Interviewer: The target is a bacterial DUF4143 domain-containing protein: MNPKKVYCVDNGVVFVTSPSFTRDEGRRLENMVFAELRRRYSEIFYYNENRKECDFIVVRNSVPQLAIQVCYALTAENRKREVDGLLDALSFFKMGHGLILTYNQHDKFSVGDKTIEALPVSEYFKD

The starting binder is a nanobody, numbered sequentially along its chain: QVQLAESGGGLVQPGGSLRLSCSASGGIFHLFTMGWYRQAPGKQRELVASIPLGSSGNTNYADSVKGRFTISRDNVEKRVYLEMNNLKPEDTAVYYCNAEKGSSEYWGQGTQVTVSS

A model of the two together, with the target as the first chain:
Amino acid sequence: MNPKKVYCVDNGVVFVTSPSFTRDEGRRLENMVFAELRRRYSEIFYYNENRKECDFIVVRNSVPQLAIQVCYALTAENRKREVDGLLDALSFFKMGHGLILTYNQHDKFSVGDKTIEALPVSEYFKD
Amino acid sequence: QVQLAESGGGLVQPGGSLRLSCSASGGIFHLFTMGWYRQAPGKQRELVASIPLGSSGNTNYADSVKGRFTISRDNVEKRVYLEMNNLKPEDTAVYYCNAEKGSSEYWGQGTQVTVSS
Repeated sequence: MNPKKVYCVDNGVVFVTSPSFTRDEGRRLENMVFAELRRRYSEIFYYNENRKECDFIVVRNSVPQLAIQVCYALTAENRKREVDGLLDALSFFKMGHGLILTYNQHDKFSVGDKTIEALPVSEYFKD
Repeated sequence: QVQLAESGGGLVQPGGSLRLSCSASGGIFHLFTMGWYRQAPGKQRELVASIPLGSSGNTNYADSVKGRFTISRDNVEKRVYLEMNNLKPEDTAVYYCNAEKGSSEYWGQGTQVTVSS
């Protein structure tokens, strides 16, 4: 049984206790995505198997429908981990297309029969 | 912003077949989960079938139509289809195309399907 992850829609308050606290932008973005997803979906799960993580799996009528990574910025240091986690979730749930929601990056590529598409959070939730 | 238009409804005898089509305009089509819903008189609107974003994935069917109906999509032509076989009187309803992405949801005007002898 995959662990559940619940985000409070009002937990976006972040106090700056040091000059470097801005590093929490990733958590803020992830919380924003969760809040938006919860407006439409009641079953939202966190995927974690063997250190392969995917932030959100959206389920409807017992059928997985979306697999979403949230990543403020894809970098050389985190790209493999973020993509591998999403790919593992796609394989486990038999999905062909996964999303990486970012602050401002676009990308789209295939790994085998899976498609990974990165786009900004604001663009995904617009129209 | 996104507009959906259904076609292919009509009158058909029990055991017959119909193919519904929904054309979409606006938005980035491949990012939408597409679906068909139906509403019979006096009943609540219910999911008939849905197909996830992208080109493949877990299709979802109501138990009452599984094995008889098939949903598919064409991301190039921006269309979604419902092939309905072995139609029964209880399939009589207005069928609606649905598209959802992020926090947005869009509906077509509906197309009437009537199964009667």

Where do they meet?

Designer: Every structure and outcome here is predicted, and none comes from measurement. In the binder's CDR1, His30 hydrogen-bonds to target Glu117. In CDR2, Leu53 rests against target Leu66, His97 and Leu99. In CDR3, Glu100 and Glu105 pair with target arginines, while Lys101 and Gly102 hold the stretch around target Tyr124.

Interviewer: Do Leu31 to Tyr, Thr59 to Ile and Lys101 to His leave affinity intact?

Designer: No, predicted affinity drops sharply, and no reliable pose emerges. Leu31 in CDR1 and Thr59 in CDR2 only graze the target, whereas Lys101 hydrogen-bonds to the backbone of target Glu123, Tyr124 and Lys126. Histidine may lack the reach, though no swap is isolated.

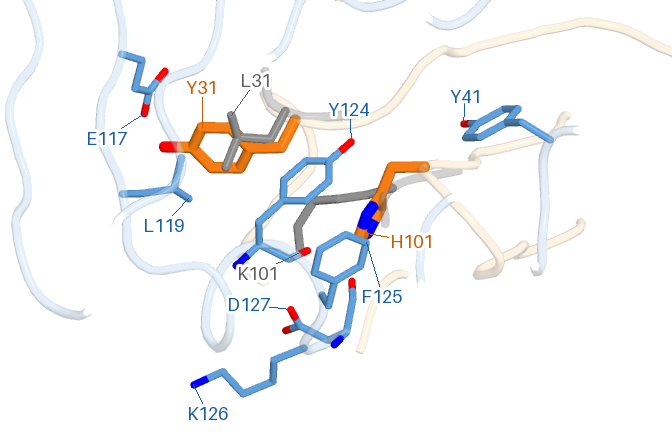
Lys101 to His and Leu31 to Tyr, overlaid on the earlier pose near target Glu117 and Tyr124, with old side chains gray, new ones orange and target residues blue. Each close-up shows one of several predicted models, with close polar atoms joined by dashes; the discussion ignores those that don't recur across predictions.

Interviewer: Does the candidate with Lys101 to Asn and Ser103 to Tyr bind more tightly than the running best?

Designer: No, less tightly in the prediction, and in a different pose. The backbone of Asn101 bonds to target Arg79. Tyr103, replacing a marginal CDR3 contact, meets target Val83, Leu87, Phe109 and Val111 and bonds to Asp84. These contacts apparently don't make up for the original ones.

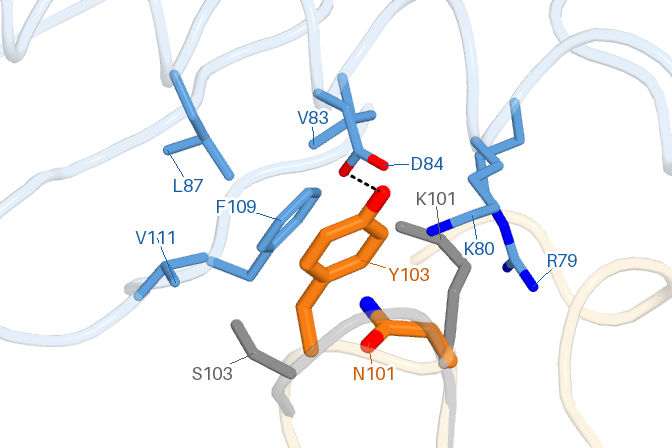
Ser103 to Tyr and Lys101 to Asn near target Arg79 and Phe109, with the old binder overlaid on the new pose.

Interviewer: Would Leu31 to Asn, Asn58 to Glu and Thr59 to Leu tighten or loosen the grip?

Designer: Loosen it greatly, as modelled, leaving no credible placement. Asn58 in CDR2 bonds to the backbone of target Phe93. Glutamate's side chain can't donate a hydrogen bond, which might contribute.

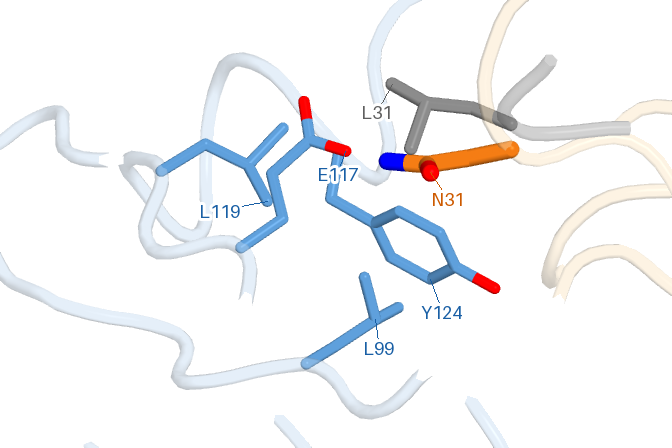
Leu31 to Asn, overlaid on the earlier pose near target Leu99 and Leu119.

Interviewer: How do Lys101 to Val and Gly102 to Met alter the interaction?

Designer: The computed interaction is greatly diminished, and the pose becomes uncertain. Valine can't reproduce lysine's side-chain hydrogen bonds, and methionine may disturb the bond from Gly102's backbone to target Tyr124.

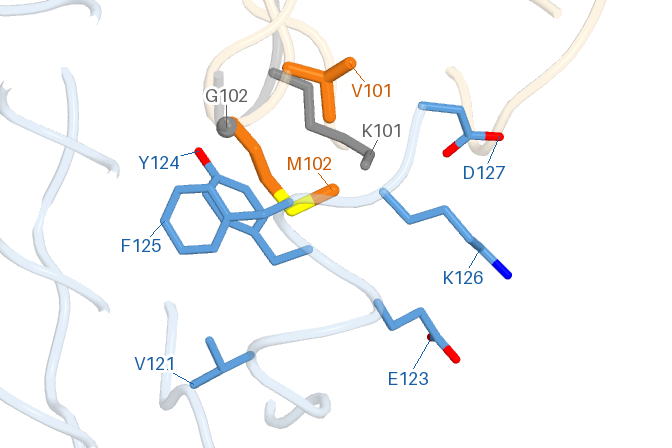
Gly102 to Met and Lys101 to Val, overlaid on the earlier pose near target Glu123 and Tyr124.

Interviewer: Does affinity survive Gly57 to Pro, Gly102 to Asp and Ser104 to Thr?

Designer: No, it is predicted to fall steeply. Gly57 in CDR2 and Ser104 in CDR3 only brush the target, so Gly102's bond to target Tyr124 is the clearest contact at stake. Without a trustworthy pose, the cause stays open.

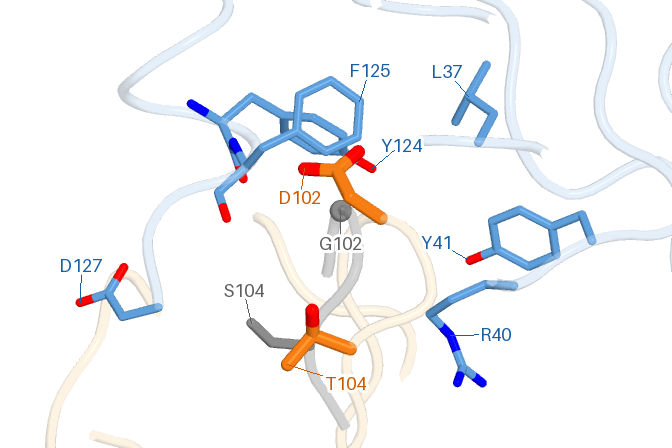
Gly102 to Asp and Ser104 to Thr, overlaid on the earlier pose near target Arg40 and Tyr124.

Interviewer: With His30 to Tyr, Pro52 to Glu and Ser56 to Thr, does the nanobody bind more tightly?

Designer: No, far less tightly by prediction, with no settled pose. Pro52 and Ser56 in CDR2 make little contact. Losing His30's hydrogen bond to target Glu117 may matter, but the swaps can't be separated.

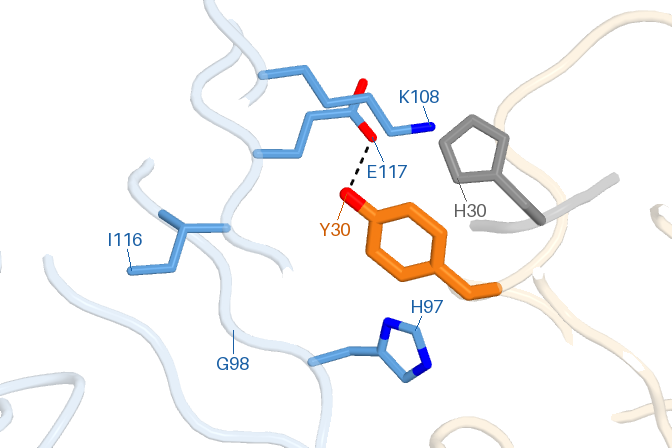
His30 to Tyr near target His97, Lys108 and Glu117.

Interviewer: Would Asn58 to Gln and Glu100 to Arg tighten or loosen the grip?

Designer: The expected grip is much looser, with no dependable pose. Glu100 forms salt bridges with target Arg40 and Arg60, so an arginine there plausibly turns attraction into repulsion. The bond from Asn58 to target Phe93 may suffer too.

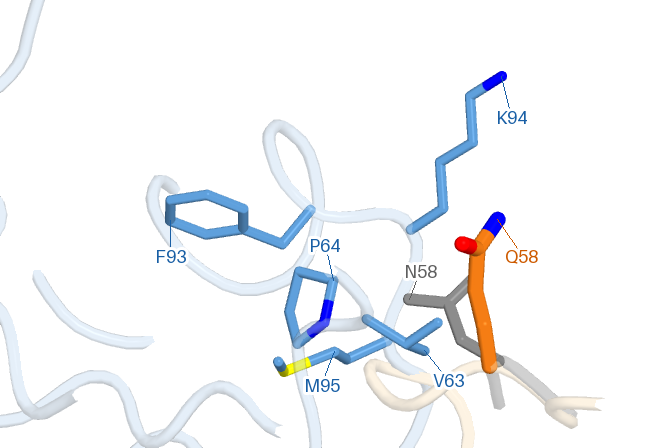
Asn58 to Gln, overlaid on the earlier pose near target Phe93 and Lys94.

Interviewer: How does Leu53 to Asp alone alter the interaction?

Designer: It is predicted to be severely diminished, and the binder finds no convincing position. Burying a charge against target Leu66, His97 and Leu99, a largely hydrophobic patch, is probably costly. The starting design remains the running best.

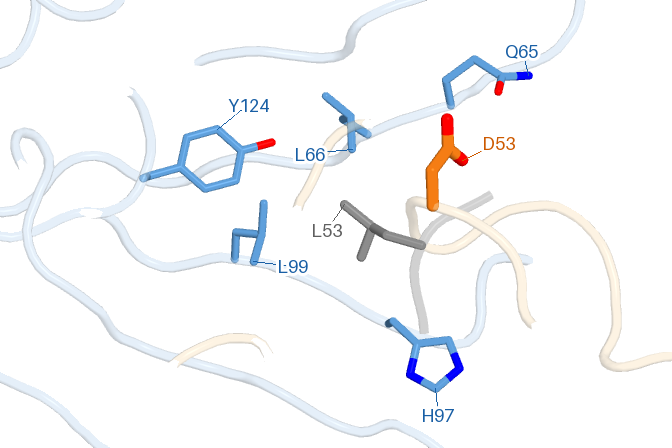
Leu53 to Asp near target Leu66, His97 and Leu99.

Interviewer: Does Leu53 to Ile leave affinity intact?

Designer: Predicted affinity actually increases, making this the running best. Isoleucine touches the same target residues as leucine, so the contacts don't explain the gain. Its different branching may fit the patch more snugly.

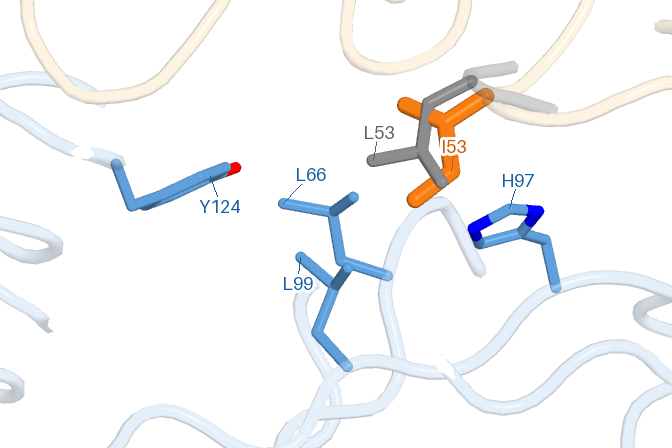
Leu53 to Ile near target Leu66, His97 and Leu99.

Interviewer: Does adding Thr33 to Ile, Pro52 to Gly and Asn58 to Trp make it bind more tightly?

Designer: Yes, more tightly as modelled, and all three carry forward. In CDR1, Thr33 only skims target Gln65, whereas Ile33 presses against Leu66. Trp58 trades asparagine's contacts with target Phe93 and Lys94 for packing against Val63 and Gln65 and a bond to Gln65's backbone. Gly52 makes no steady contact. Added nonpolar packing may help, but no single swap can take the credit.

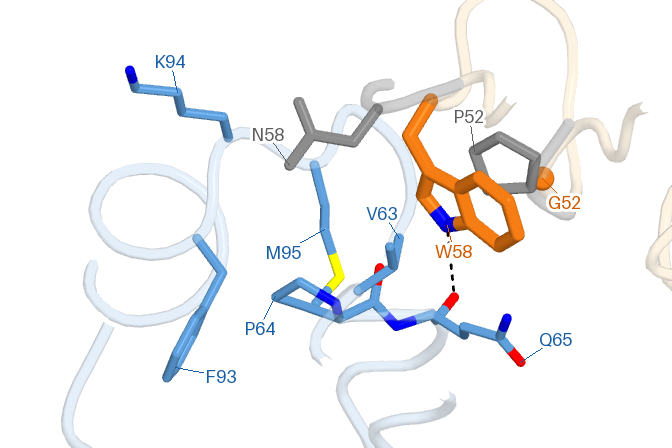
Asn58 to Trp and Pro52 to Gly near target Val63, Gln65 and Phe93.

Interviewer: Would His30 to Arg, Ser56 to Ala and Ser104 to Asp tighten or loosen the grip?

Designer: Loosen it, the prediction says. Arg30 turns the hydrogen bond with target Glu117 into a salt bridge, but sits near the positive target Lys108. Ala56 gains a backbone bond to target Gly96, and Asp104 stays peripheral, near target Arg40 and Asp127. Repulsion between like charges may outweigh the gains.

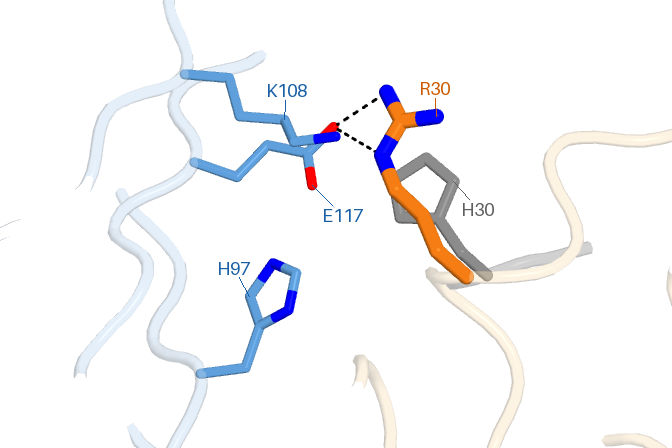
His30 to Arg near target Lys108 and Glu117.

Interviewer: How do Ile53 to Leu and Glu100 to Tyr alter the interaction?

Designer: The computed interaction is diminished. Leu53 keeps the same neighbours. Tyr100 lies against target Tyr41, Arg60 and Gln65 but gives up glutamate's salt bridges, while binder Trp58 leaves target Gln65 for Met95 and Gly96. Both the lost charge and the return to leucine could contribute.

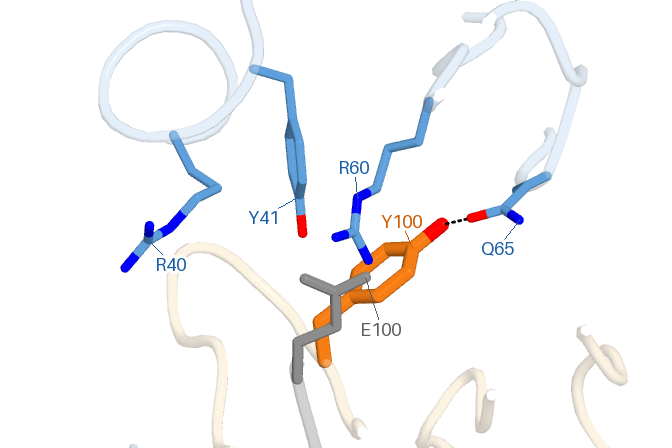
Glu100 to Tyr near target Arg40, Tyr41, Arg60 and Gln65.

Interviewer: Does Gly102 to Arg leave affinity intact?

Designer: No, expected affinity plunges, and no clear pose remains. Glycine sits close enough for its backbone to bond to target Tyr124, and a long, charged side chain probably suits that spot poorly.

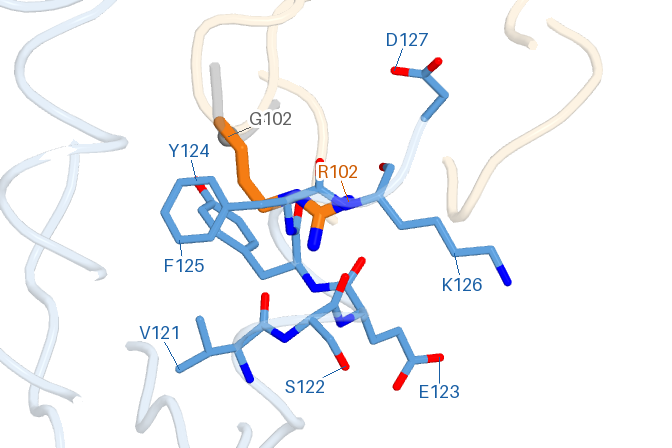
Gly102 to Arg, overlaid on the earlier pose near target Tyr124 and Phe125.

Interviewer: Does the candidate with Trp58 to His, Glu100 to Gln and Lys101 to Trp bind more tightly than the running best?

Designer: No, predicted binding is far weaker, with the placement unresolved. The swaps shrink the ring against target Val63, neutralize the partner of target Arg40 and Arg60, and remove the amine that bonds to the target's backbone. Any of these could hurt.

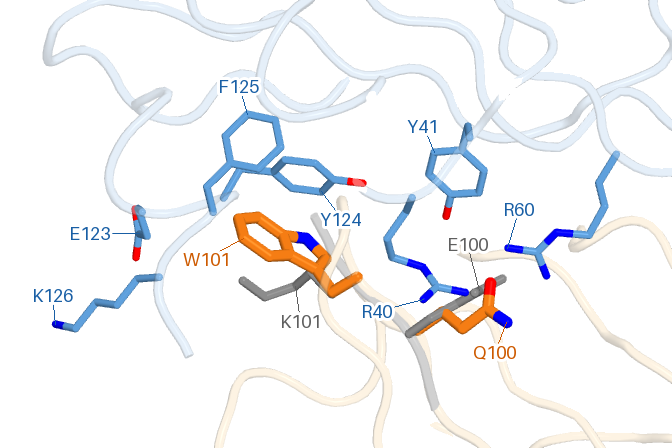
Lys101 to Trp and Glu100 to Gln, overlaid on the earlier pose near target Arg40, Arg60 and Tyr124.

Interviewer: Would Gly102 to Pro and Ser104 to Tyr tighten or loosen the grip?

Designer: Tighten it, as modelled, and both join the running best. Pro102 nestles against target Leu37, Tyr41, Tyr124 and Phe125, and its backbone bonds to Arg40 instead of Tyr124. Tyr104 lies along target Lys126 and Asp127, where serine makes little contact. Binder Glu100 loses its salt bridge to target Arg40, and binder Lys101 trades its bond with target Glu123 for one with Arg40. Proline's compact ring may fill a hydrophobic hollow, though the gain belongs to the pair.

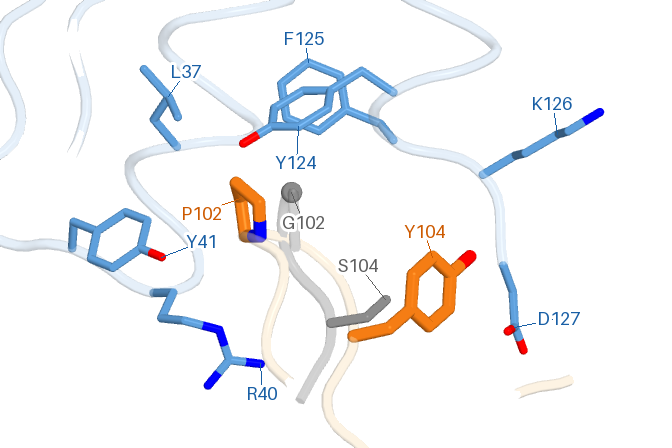
Gly102 to Pro and Ser104 to Tyr near target Leu37, Tyr124, Phe125 and Asp127.

Interviewer: How do Ile33 to Met, Gly54 to Asn and Tyr106 to Asp alter the interaction?

Designer: The predicted interaction is much diminished, with no reliable arrangement. In CDR3, Tyr106 hydrogen-bonds to target Asp127, which aspartate might repel. Met33 could disturb packing against target Leu66, while Gly54 in CDR2 only grazes target His97.

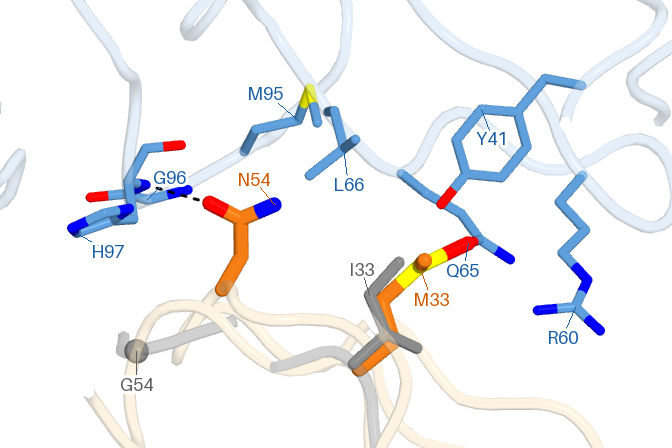
Ile33 to Met and Gly54 to Asn near target Leu66 and His97.

Interviewer: Which design is best overall?

Designer: The one carrying Thr33 to Ile, Pro52 to Gly, Leu53 to Ile, Asn58 to Trp, Gly102 to Pro and Ser104 to Tyr, predicted to bind far better than the start: QVQLAESGGGLVQPGGSLRLSCSASGGIFHLFIMGWYRQAPGKQRELVASIGIGSSGWTNYADSVKGRFTISRDNVEKRVYLEMNNLKPEDTAVYYCNAEKPSYEYWGQGTQVTVSS

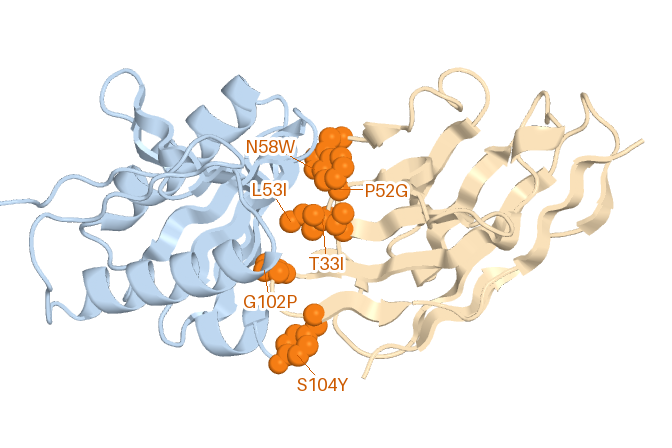
The whole final complex, with the target pale blue, the binder pale orange and side chains that differ from the start as orange spheres.

Interviewer: What does this target want from a binder?

Designer: The predictions favor nonpolar packing surrounded by matched polar contacts. For packing, that means binder Ile33 and Ile53 around target Leu66, Trp58 against target Val63 and Gln65, compact Pro102 among the target's aromatic rings, and Tyr104 along target Lys126 and Asp127. Only Ile53's benefit is shown alone.

They also favor keeping His30 by target Glu117, acidic Glu100 and Glu105 by the target's arginines, Lys101 reaching the target's backbone, and Tyr106 by target Asp127. They disfavor aspartate at binder position 53 and arginine at 102. Every candidate replacing His30, Glu100 or Lys101 also fares worse, though always alongside other swaps.